Fitting a Nanobody to a Helical Face of RsmD

A helical surface that mixes alanines with long, charged side chains poses a double problem. A binder must lie close enough to cover the small nonpolar groups, yet offer partners to the polar groups it takes away from water. The site considered here was such a surface, on the 16S rRNA methyltransferase RsmD from Alicyclobacillus, and the binder was a nanobody. All structures and binding effects were model predictions, which experiments might not bear out.

Target sequence: MRVIAGKWKGHSLQAPKGRDTRPTTDRVKESMFNLLPHQLEGDIVVDLFAGSGALGIEALSRGAKRAVFVDADRRAFNVVRENLTKLDALAQATVWSLDWRRAVAKLSAEVPDVDWVFLDPPYDKALWEPVAMALAEHVQIHGGIVCETPKHHTLPPDMGGFVQVKYKVYGDIAVSVYQPQN

Starting nanobody: EVQLVESGGGVVQPGGSLRLSCAASGFTHSETMNQWYRQAAGIERELIASISDNGITRYVDSVKGRFTISRDNSENTMYLQMNSLRAEDTGLYYCTALRVGPPSDLGPLTRYWGQGTLVTVSS

Backbone model:
């Protein structure tokens, strides 16, 4: 996997070993960022189920000011830090080895204002709605939430006041963009 | 039973200081994310300060440099030190604790609220 665009275009990223993370393909990652309605310059983003950190690192490469990386798996945590170290990007990043509930609570105290959240949880636990509802209640999200799902998994048109504004299928997966109603 | 009890409110002149306390029972402040809110008459509650489980603090611009949030884990008490008080700081001050359940819990995170302590800044 590699960085697609921005200041680190073409750099290779390591992925966590094992079966508890699903790496995002370069094509899916490119498509996620093409669906965003705004430039990321100056934005604060959260990669809430980070894996290798590919999404958060791509956002930083494209001009995001800071990225928060969260993964409950210690192997993913270590890989994210290794990737950021190789890019000399640790100063732009916060990396937590936390489950999603603790991460949302910690965001509410430490990073109460974010622009984008990338939400790519393990498929077998159906976490999209519970996590989006917790984010909506405890974190101010100005841009939106970007979800990756299996293509046949239907998410509601509204999750905690975030409305689905984009939806696109790539093989067996779908990408949805949710934005706040104000 | 989980409870938060605020104290330390009162009447103070502009430029004065107060220290609010928030004593917890039924849980430990050091295991939660803690916040202070205030509510002026006719206005919605507003977040003014927060402290994370590892002690990182945040403040809204209107209180930054004047207010300090802290915890004393030995007394299981959170504090808000308020200096250089102004008339617009008048209001009901609430402490909160956001308690995180286990990762298998798909329900909402639980926020506990105190009953509030009144601060009046008047000449």
């Amino acid at each position: 996997m590699r960085v697609i665009a921005g200041k680190w275009k073409g750099h290779s990223l390591q992925a966590p070993k094992g079966r508890d993370t699903r790496p995002t393909t370069d094509r899916v990652k490119e498509s996620m960022f093409n669906l965003l309605p705004h430039q990321l310059e100056g934005d604060i983003v959260v990669d809430l189920f980070a894996g290798s950190g590919a999404l958060g690192i791509e956002a930083l490469s494209r001009g995001a000011k800071r990225a928060v990386f969260v993964d409950a798996d210690r192997r993913a945590f270590n890989v994210v830090r290794e990737n950021l170290t190789k890019l000399d990007a640790l100063a732009q990043a916060t990396v937590w080895s936390l489950d999603w509930r603790r991460a949302v609570a910690k965001l509410s105290a430490e990073v109460p204002d974010v622009d984008w959240v990338f939400l790519d949880p393990p498929y077998d636990k159906a976490l999209w709605e519970p996590v989006a509802m917790a984010l909506a209640e405890h974190v101010q999200i100005h841009g939106g939430i970007v979800c990756e799902t299996p293509k046949h998994h239907t998410l509601p048109p509204d999750m905690g006041g975030f409305v689905q504004v984009k939806y696109k299928v790539y093989g067996d997966i779908a990408v949805s963009v949710y934005q706040p109603q104000n | 039973e989980v409870q938060l009890v605020e104290s330390g409110g009162g009447v103070v002149q502009p430029g004065g200081s107060l220290r609010l306390s928030c004593a917890a029972s039924g849980f430990t402040h050091s295991e939660t994310m803690n916040q202070w809110y205030r509510q002026a008459a006719g206005i919605e509650r507003e977040l003014i300060a927060s402290i994370s489980d590892n002690g990182i603090t945040r403040y809204v611009d209107s209180v930054k440099g004047r207010f300090t949030i802290s915890r004393d884990n030995s007394e299981n008490t959170m504090y808000l030190q308020m200096n250089s008080l102004r008339a617009e700081d008048t209001g009901l001050y609430y402490c909160t604790a956001l308690r995180v359940g286990p990762p298998s819990d798909l329900g909402p995170l639980t926020r506990y609220w105190g009953q509030g302590t009144l601060v009046t800044v008047s000449s």

Residues were numbered sequentially along each chain, without an antibody numbering scheme. At the start, the nanobody's CDR1 and CDR2 loops met the target between Ala105 and Glu110, while CDR3 lay around target Arg101, Pro130 and His138. Every mutation was made in the nanobody, and each mutant was built on the running best and compared with it.

Arg58Asn, in CDR2, ranked better than the starting design. Arginine had rested against target Glu110 and hydrogen-bonded to its backbone. Asparagine bonded to the backbones of both Ala109 and Glu110 and packed against target Pro112, while nanobody Arg111 gained a hydrogen bond to target His138. A short amide apparently suited this exposed stretch of main chain, and the mutant became the running best.

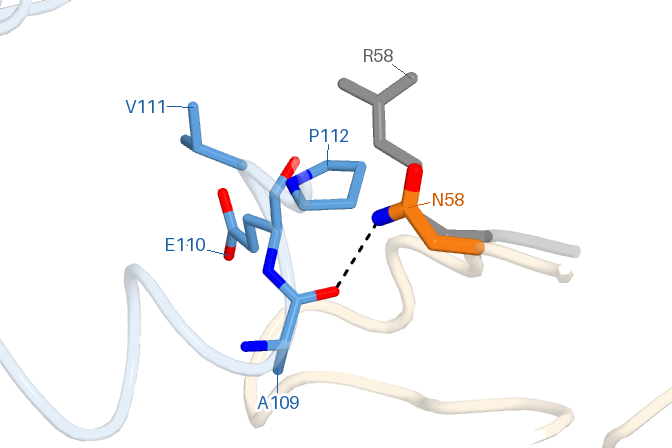
Arg58Asn beside target Ala109, Glu110 and Pro112, with the old side chain in gray, the new one in orange and target residues in blue. Throughout, dashed lines are the polar contacts of just the one model drawn; the text follows the consensus of the predictions, so the two can differ.

With Arg111Ser, in CDR3, predicted affinity fell. Arginine had hydrogen-bonded to target His138, whereas serine only grazed it, probably for lack of reach. Arg111 stayed.

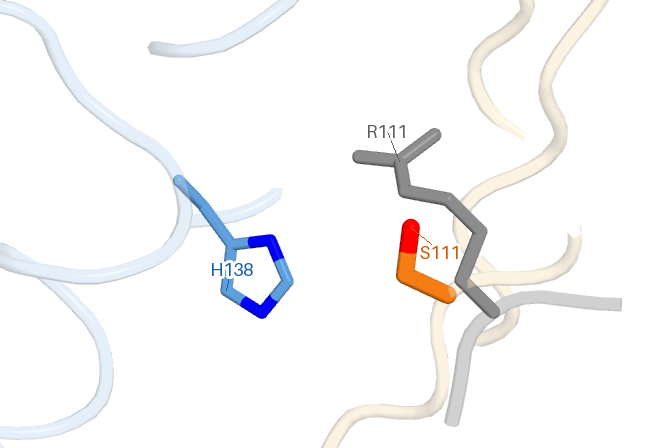
Arg111Ser and target His138.

The double mutant Ser50Met/Leu109Asp ranked far worse, and no reliable binding pose emerged. In the running best, Ser50 of CDR2 touched target Ala109 and bonded to its backbone, while Leu109 of CDR3 lay against target Arg101, Ala105 and His138. Losing the small hydroxyl or putting a charge into a packed position could each have been costly, but their effects could not be separated.

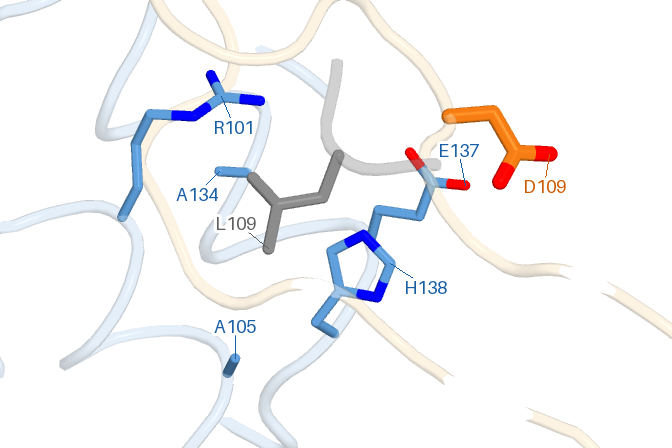
Leu109Asp laid onto the earlier design's pose, with target Arg101, Ala105, Glu137 and His138.

Ser50Phe was predicted to bind far more weakly. The mutant could not be placed on the target with confidence, so its contacts were unknown. Phenylalanine could not have made serine's hydrogen bond to target Ala109, and its ring was probably too large for so close an approach.

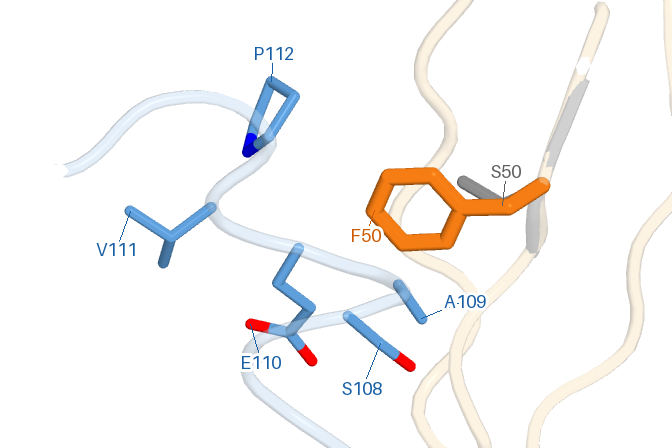
Ser50Phe laid onto the earlier design's pose, with target residues Ser108 to Pro112.

Met33Ile, in CDR1, was inferior by the score. Isoleucine covered the same target residues as methionine, namely Ala105, Lys106 and Ala109, but nanobody Ser50 lost its bond to the Ala109 backbone. The branched side chain may have fitted the helix less closely than flexible methionine, displacing its neighbor.

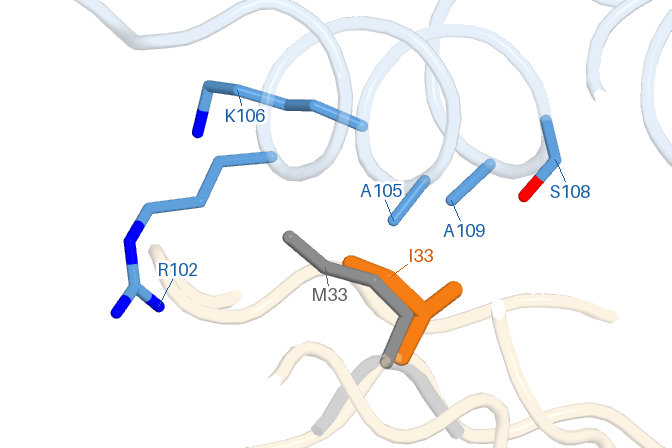
Met33Ile with target Ala105, Lys106 and Ala109.

Predicted affinity fell steeply for Ile56Val/Gly107Arg, which had no dependable pose. Ile56 of CDR2 had leaned on target Glu110, and the backbone of Gly107 in CDR3 had bonded to target Arg101. Valine offered less packing surface, and a new arginine might have been repelled by Arg101, although neither mutation was tested alone.

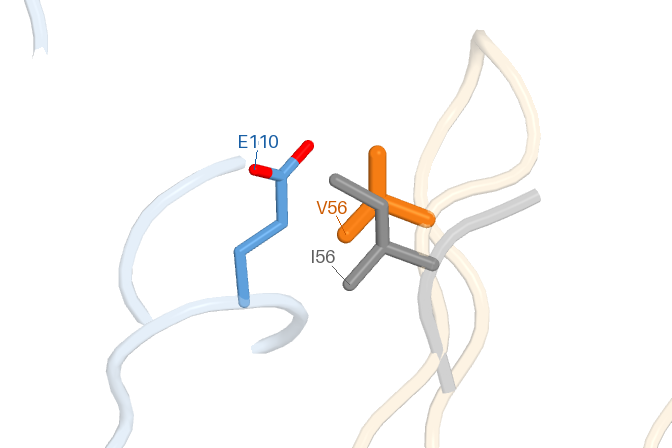
Ile56Val and target Glu110.

Met33Ser ranked worse. Serine touched target Ala105 and formed a hydrogen bond to its backbone, but gave up methionine's contacts with Lys106 and Ala109. The new bond seemingly did not repay the lost packing, and Met33 was retained.

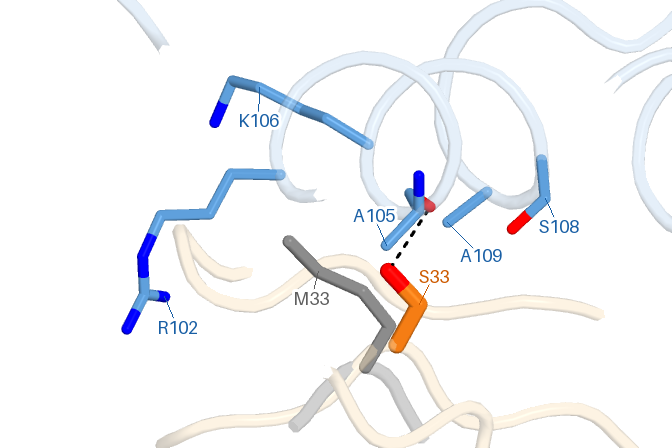
Met33Ser with target Ala105, Lys106 and Ala109.

Pro102Ser, in CDR3, was predicted to be harmful. The proline backbone had hydrogen-bonded to target Arg101, whereas serine made no lasting contact with the target. Because its ring restricts the main chain, proline may have helped to orient this version of the loop.

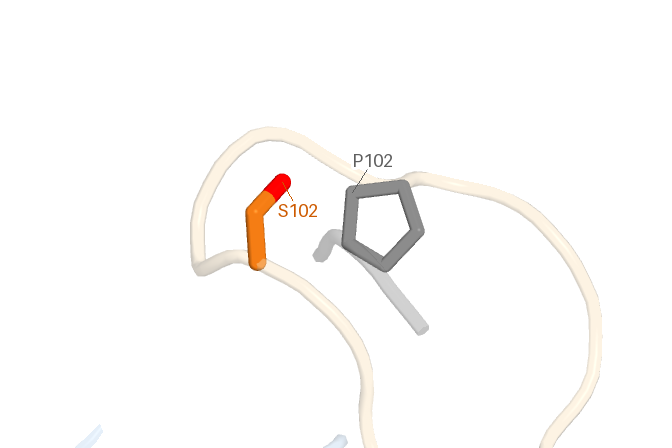
Pro102Ser, with the old binder laid onto the new pose and no target residue near enough to be drawn.

The Ile56Met mutant was predicted to bind more weakly. Methionine did not maintain isoleucine's contact with target Glu110, and the bond from nanobody Arg111 to target His138 also disappeared. Nonpolar character alone thus seemed insufficient at position 56.

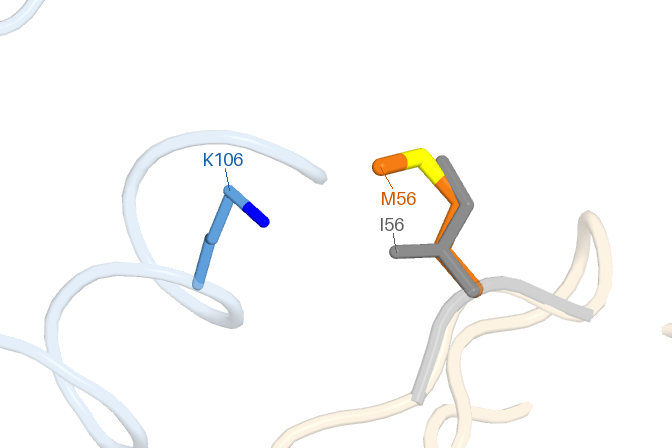
Ile56Met and target Lys106, with the old binder laid onto the new pose.

Leu109Gln was far inferior by the score, and its placement on the target was uncertain. Glutamine is close to leucine in size, but it brought a polar amide to the position that had covered target Arg101, Ala105 and His138. This suggested a need for a nonpolar side chain, consistent with the earlier double mutant containing aspartate.

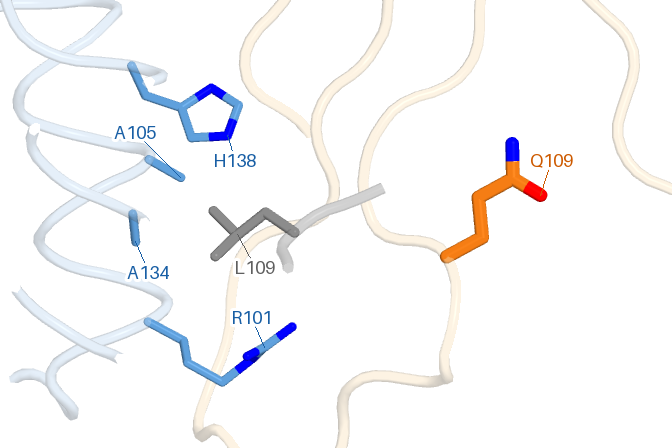
Leu109Gln laid onto the earlier design's pose, with target Arg101, Ala105, Ala134 and His138.

Ser52Arg/Gly107Glu was predicted to be very harmful and yielded no well-defined complex. Ser52 of CDR2 had touched and hydrogen-bonded to target Glu110, and Gly107 had bonded to target Arg101. Each new residue was opposite in charge to the old partner, but charge pairing also requires room and suitable geometry. Either side chain may have lacked them.

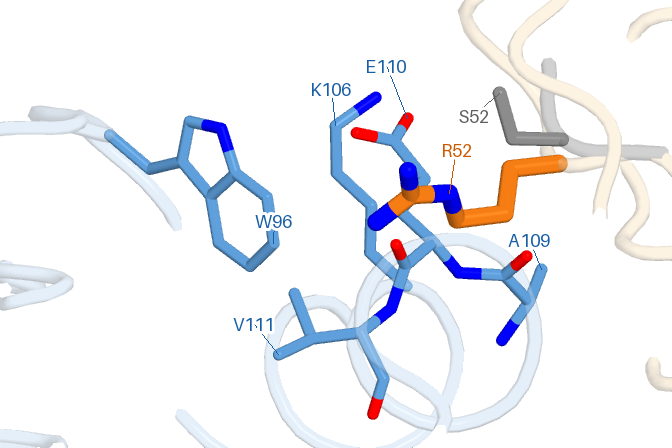
Ser52Arg laid onto the earlier design's pose, with target Lys106, Ala109 and Glu110.

Ile56Val/Arg111Tyr ranked much worse, again without a trustworthy pose. It altered both the residue resting on target Glu110 and the one bonded to target His138. Valine had now appeared in two poorly ranked pairs, but its companion could have been responsible each time. The running best still carried only Arg58Asn.

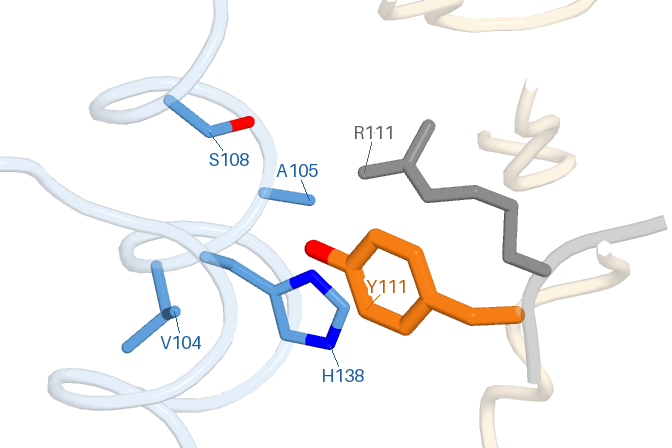
Arg111Tyr with target Val104, Ala105, Ser108 and His138.

Ile56Tyr lowered predicted affinity. Like isoleucine, tyrosine lay against target Glu110. Nanobody Asp53 gained a salt bridge to target Arg102, but Asn58 lost its bond to the backbone of target Ala109. The larger ring may have shifted CDR2, at a cost that the added ion pair did not cover.

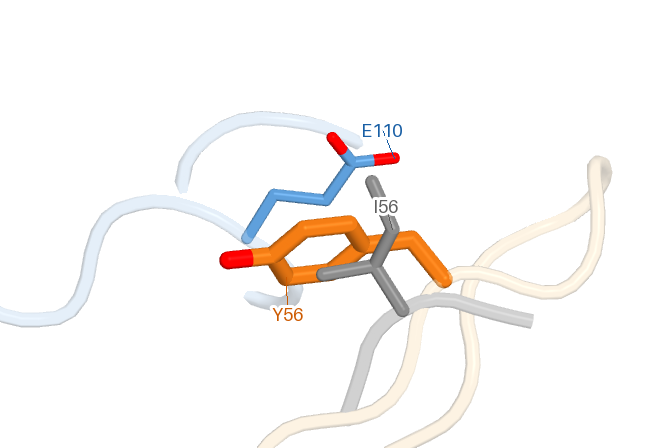
Ile56Tyr and target Glu110.

His29Leu/Pro108Gly was superior by the score. Neither residue at position 29, in CDR1, made a persistent target contact. In CDR3, proline had brushed target Arg101 and Glu137, and glycine brushed only Arg101, while nanobody Asp105 lost its backbone bond to that arginine. The contacts did not explain the gain, and neither mutation could be credited alone. Both were carried forward.

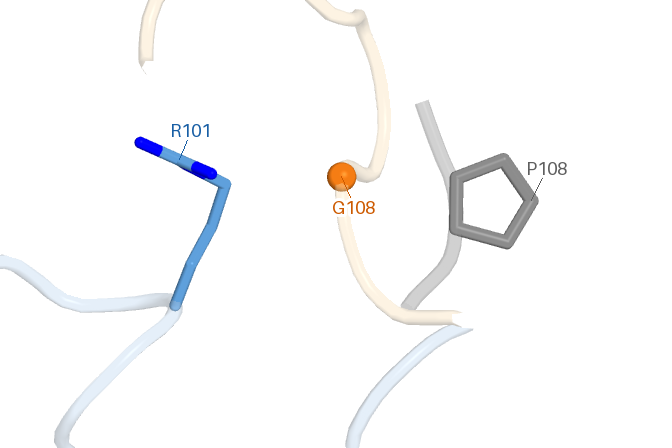
Pro108Gly and target Arg101, with the old binder laid onto the new pose.

Pro102Glu ranked about the same as the new running best. Proline by now made only glancing contact with target Arg101, and glutamate did likewise, forming no salt bridge. There was perhaps less to lose here than when serine was tried in the earlier loop. Proline was kept.

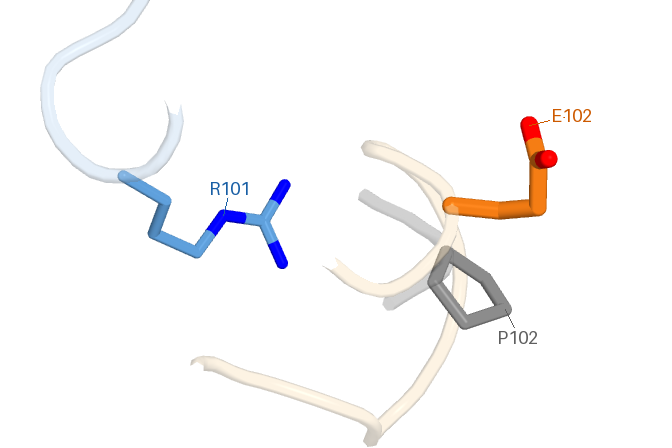
Pro102Glu and target Arg101.

The Gly107Tyr mutant was predicted to bind more tightly. Glycine had only skimmed target Arg101, whereas tyrosine packed against target Pro130. The backbones of nanobody Asp105 and Gly108 gained hydrogen bonds to Arg101, although Leu109 lost its contact with it. Aromatic rings often pack well on proline, and this one may have steadied the loop around the arginine. The mutation joined the running best.

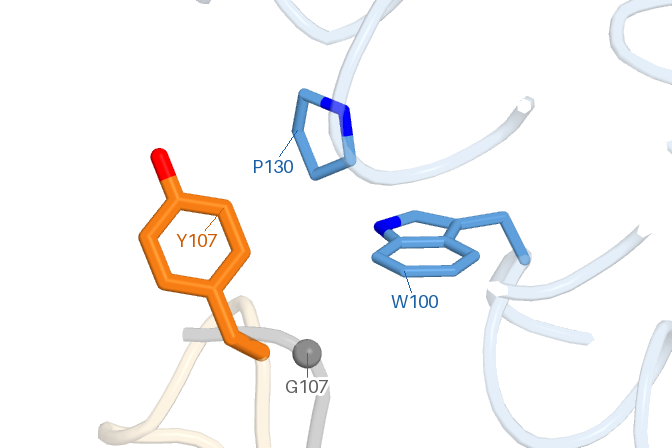
Gly107Tyr with target Trp100 and Pro130.

Gly108Gln left predicted affinity essentially unchanged. Glycine's backbone bond to target Arg101 gave way to a marginal contact, but nanobody Leu106 supplied a replacement bond, and Tyr107 gained packing on target Asp99 and Arg101. Meanwhile, nanobody Asp53 lost its salt bridge to target Lys106, and nanobody Val100 lost its packing on target Arg101 and Arg102. Gains and losses apparently canceled, and glycine stayed.

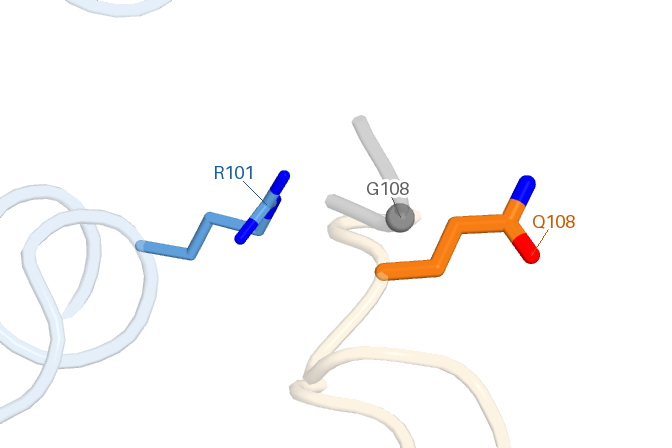
Gly108Gln and target Arg101.

Asp53Gln, in CDR2, ranked far worse and left the pose unresolved. Aspartate had formed a salt bridge with target Lys106 while lying near the like charge of target Glu110. A neutral, longer amide would have removed both the attraction and the repulsion, so the result suggested that the attraction mattered more.

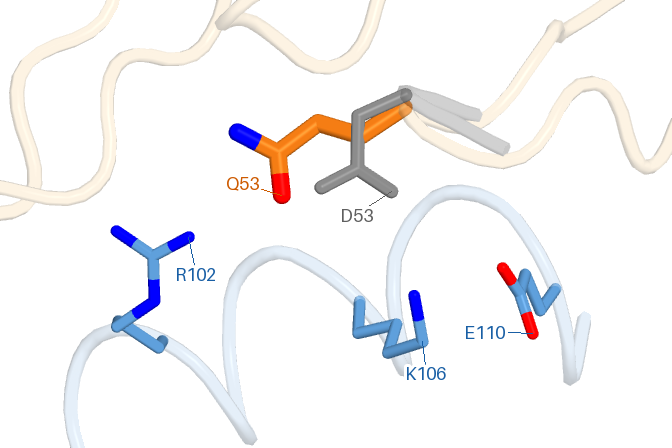
Asp53Gln laid onto the earlier design's pose, with target Arg102, Lys106 and Glu110.

The best design overall was His29Leu/Arg58Asn/Gly107Tyr/Pro108Gly. It ranked far better than the start, and its interface was predicted with confidence.

Final nanobody: EVQLVESGGGVVQPGGSLRLSCAASGFTLSETMNQWYRQAAGIERELIASISDNGITNYVDSVKGRFTISRDNSENTMYLQMNSLRAEDTGLYYCTALRVGPPSDLYGLTRYWGQGTLVTVSS

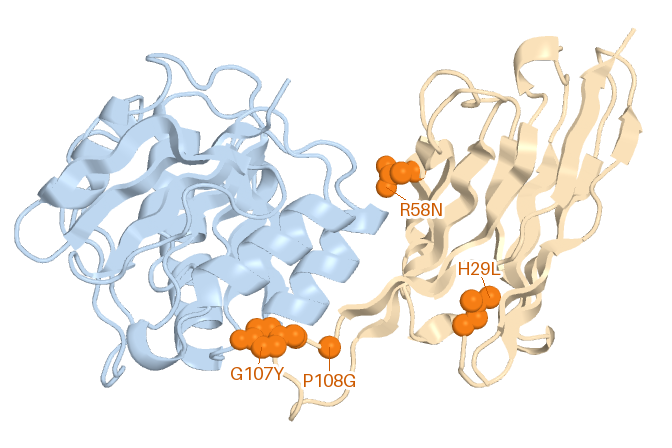
The final complex, with the target in pale blue, the nanobody in pale orange and the side chains that differ from the start as orange spheres.

Along the target helix from Ala105 to Glu110, the predictions favored flexible nonpolar packing from nanobody Met33, together with compact polar residues: Ser50 and Asn58 for the target backbone, Ser52 for Glu110, and negatively charged Asp53 for Lys106. Isoleucine was preferred at position 56 over methionine or tyrosine. Nanobody Gln35, Leu98 and Val100 also made contacts but were never varied.

In CDR3, the predictions favored nonpolar Leu109 against target Val104 and His138, an aromatic ring at 107 against target Pro130, arginine over serine at 111, and a loop that met target Arg101 with backbone hydrogen bonds. They weighed most clearly against bulk at position 50, polarity at 109 and loss of the carboxylate at 53. None of the mutants that added a charge ranked better, even where the target offered an opposite charge nearby.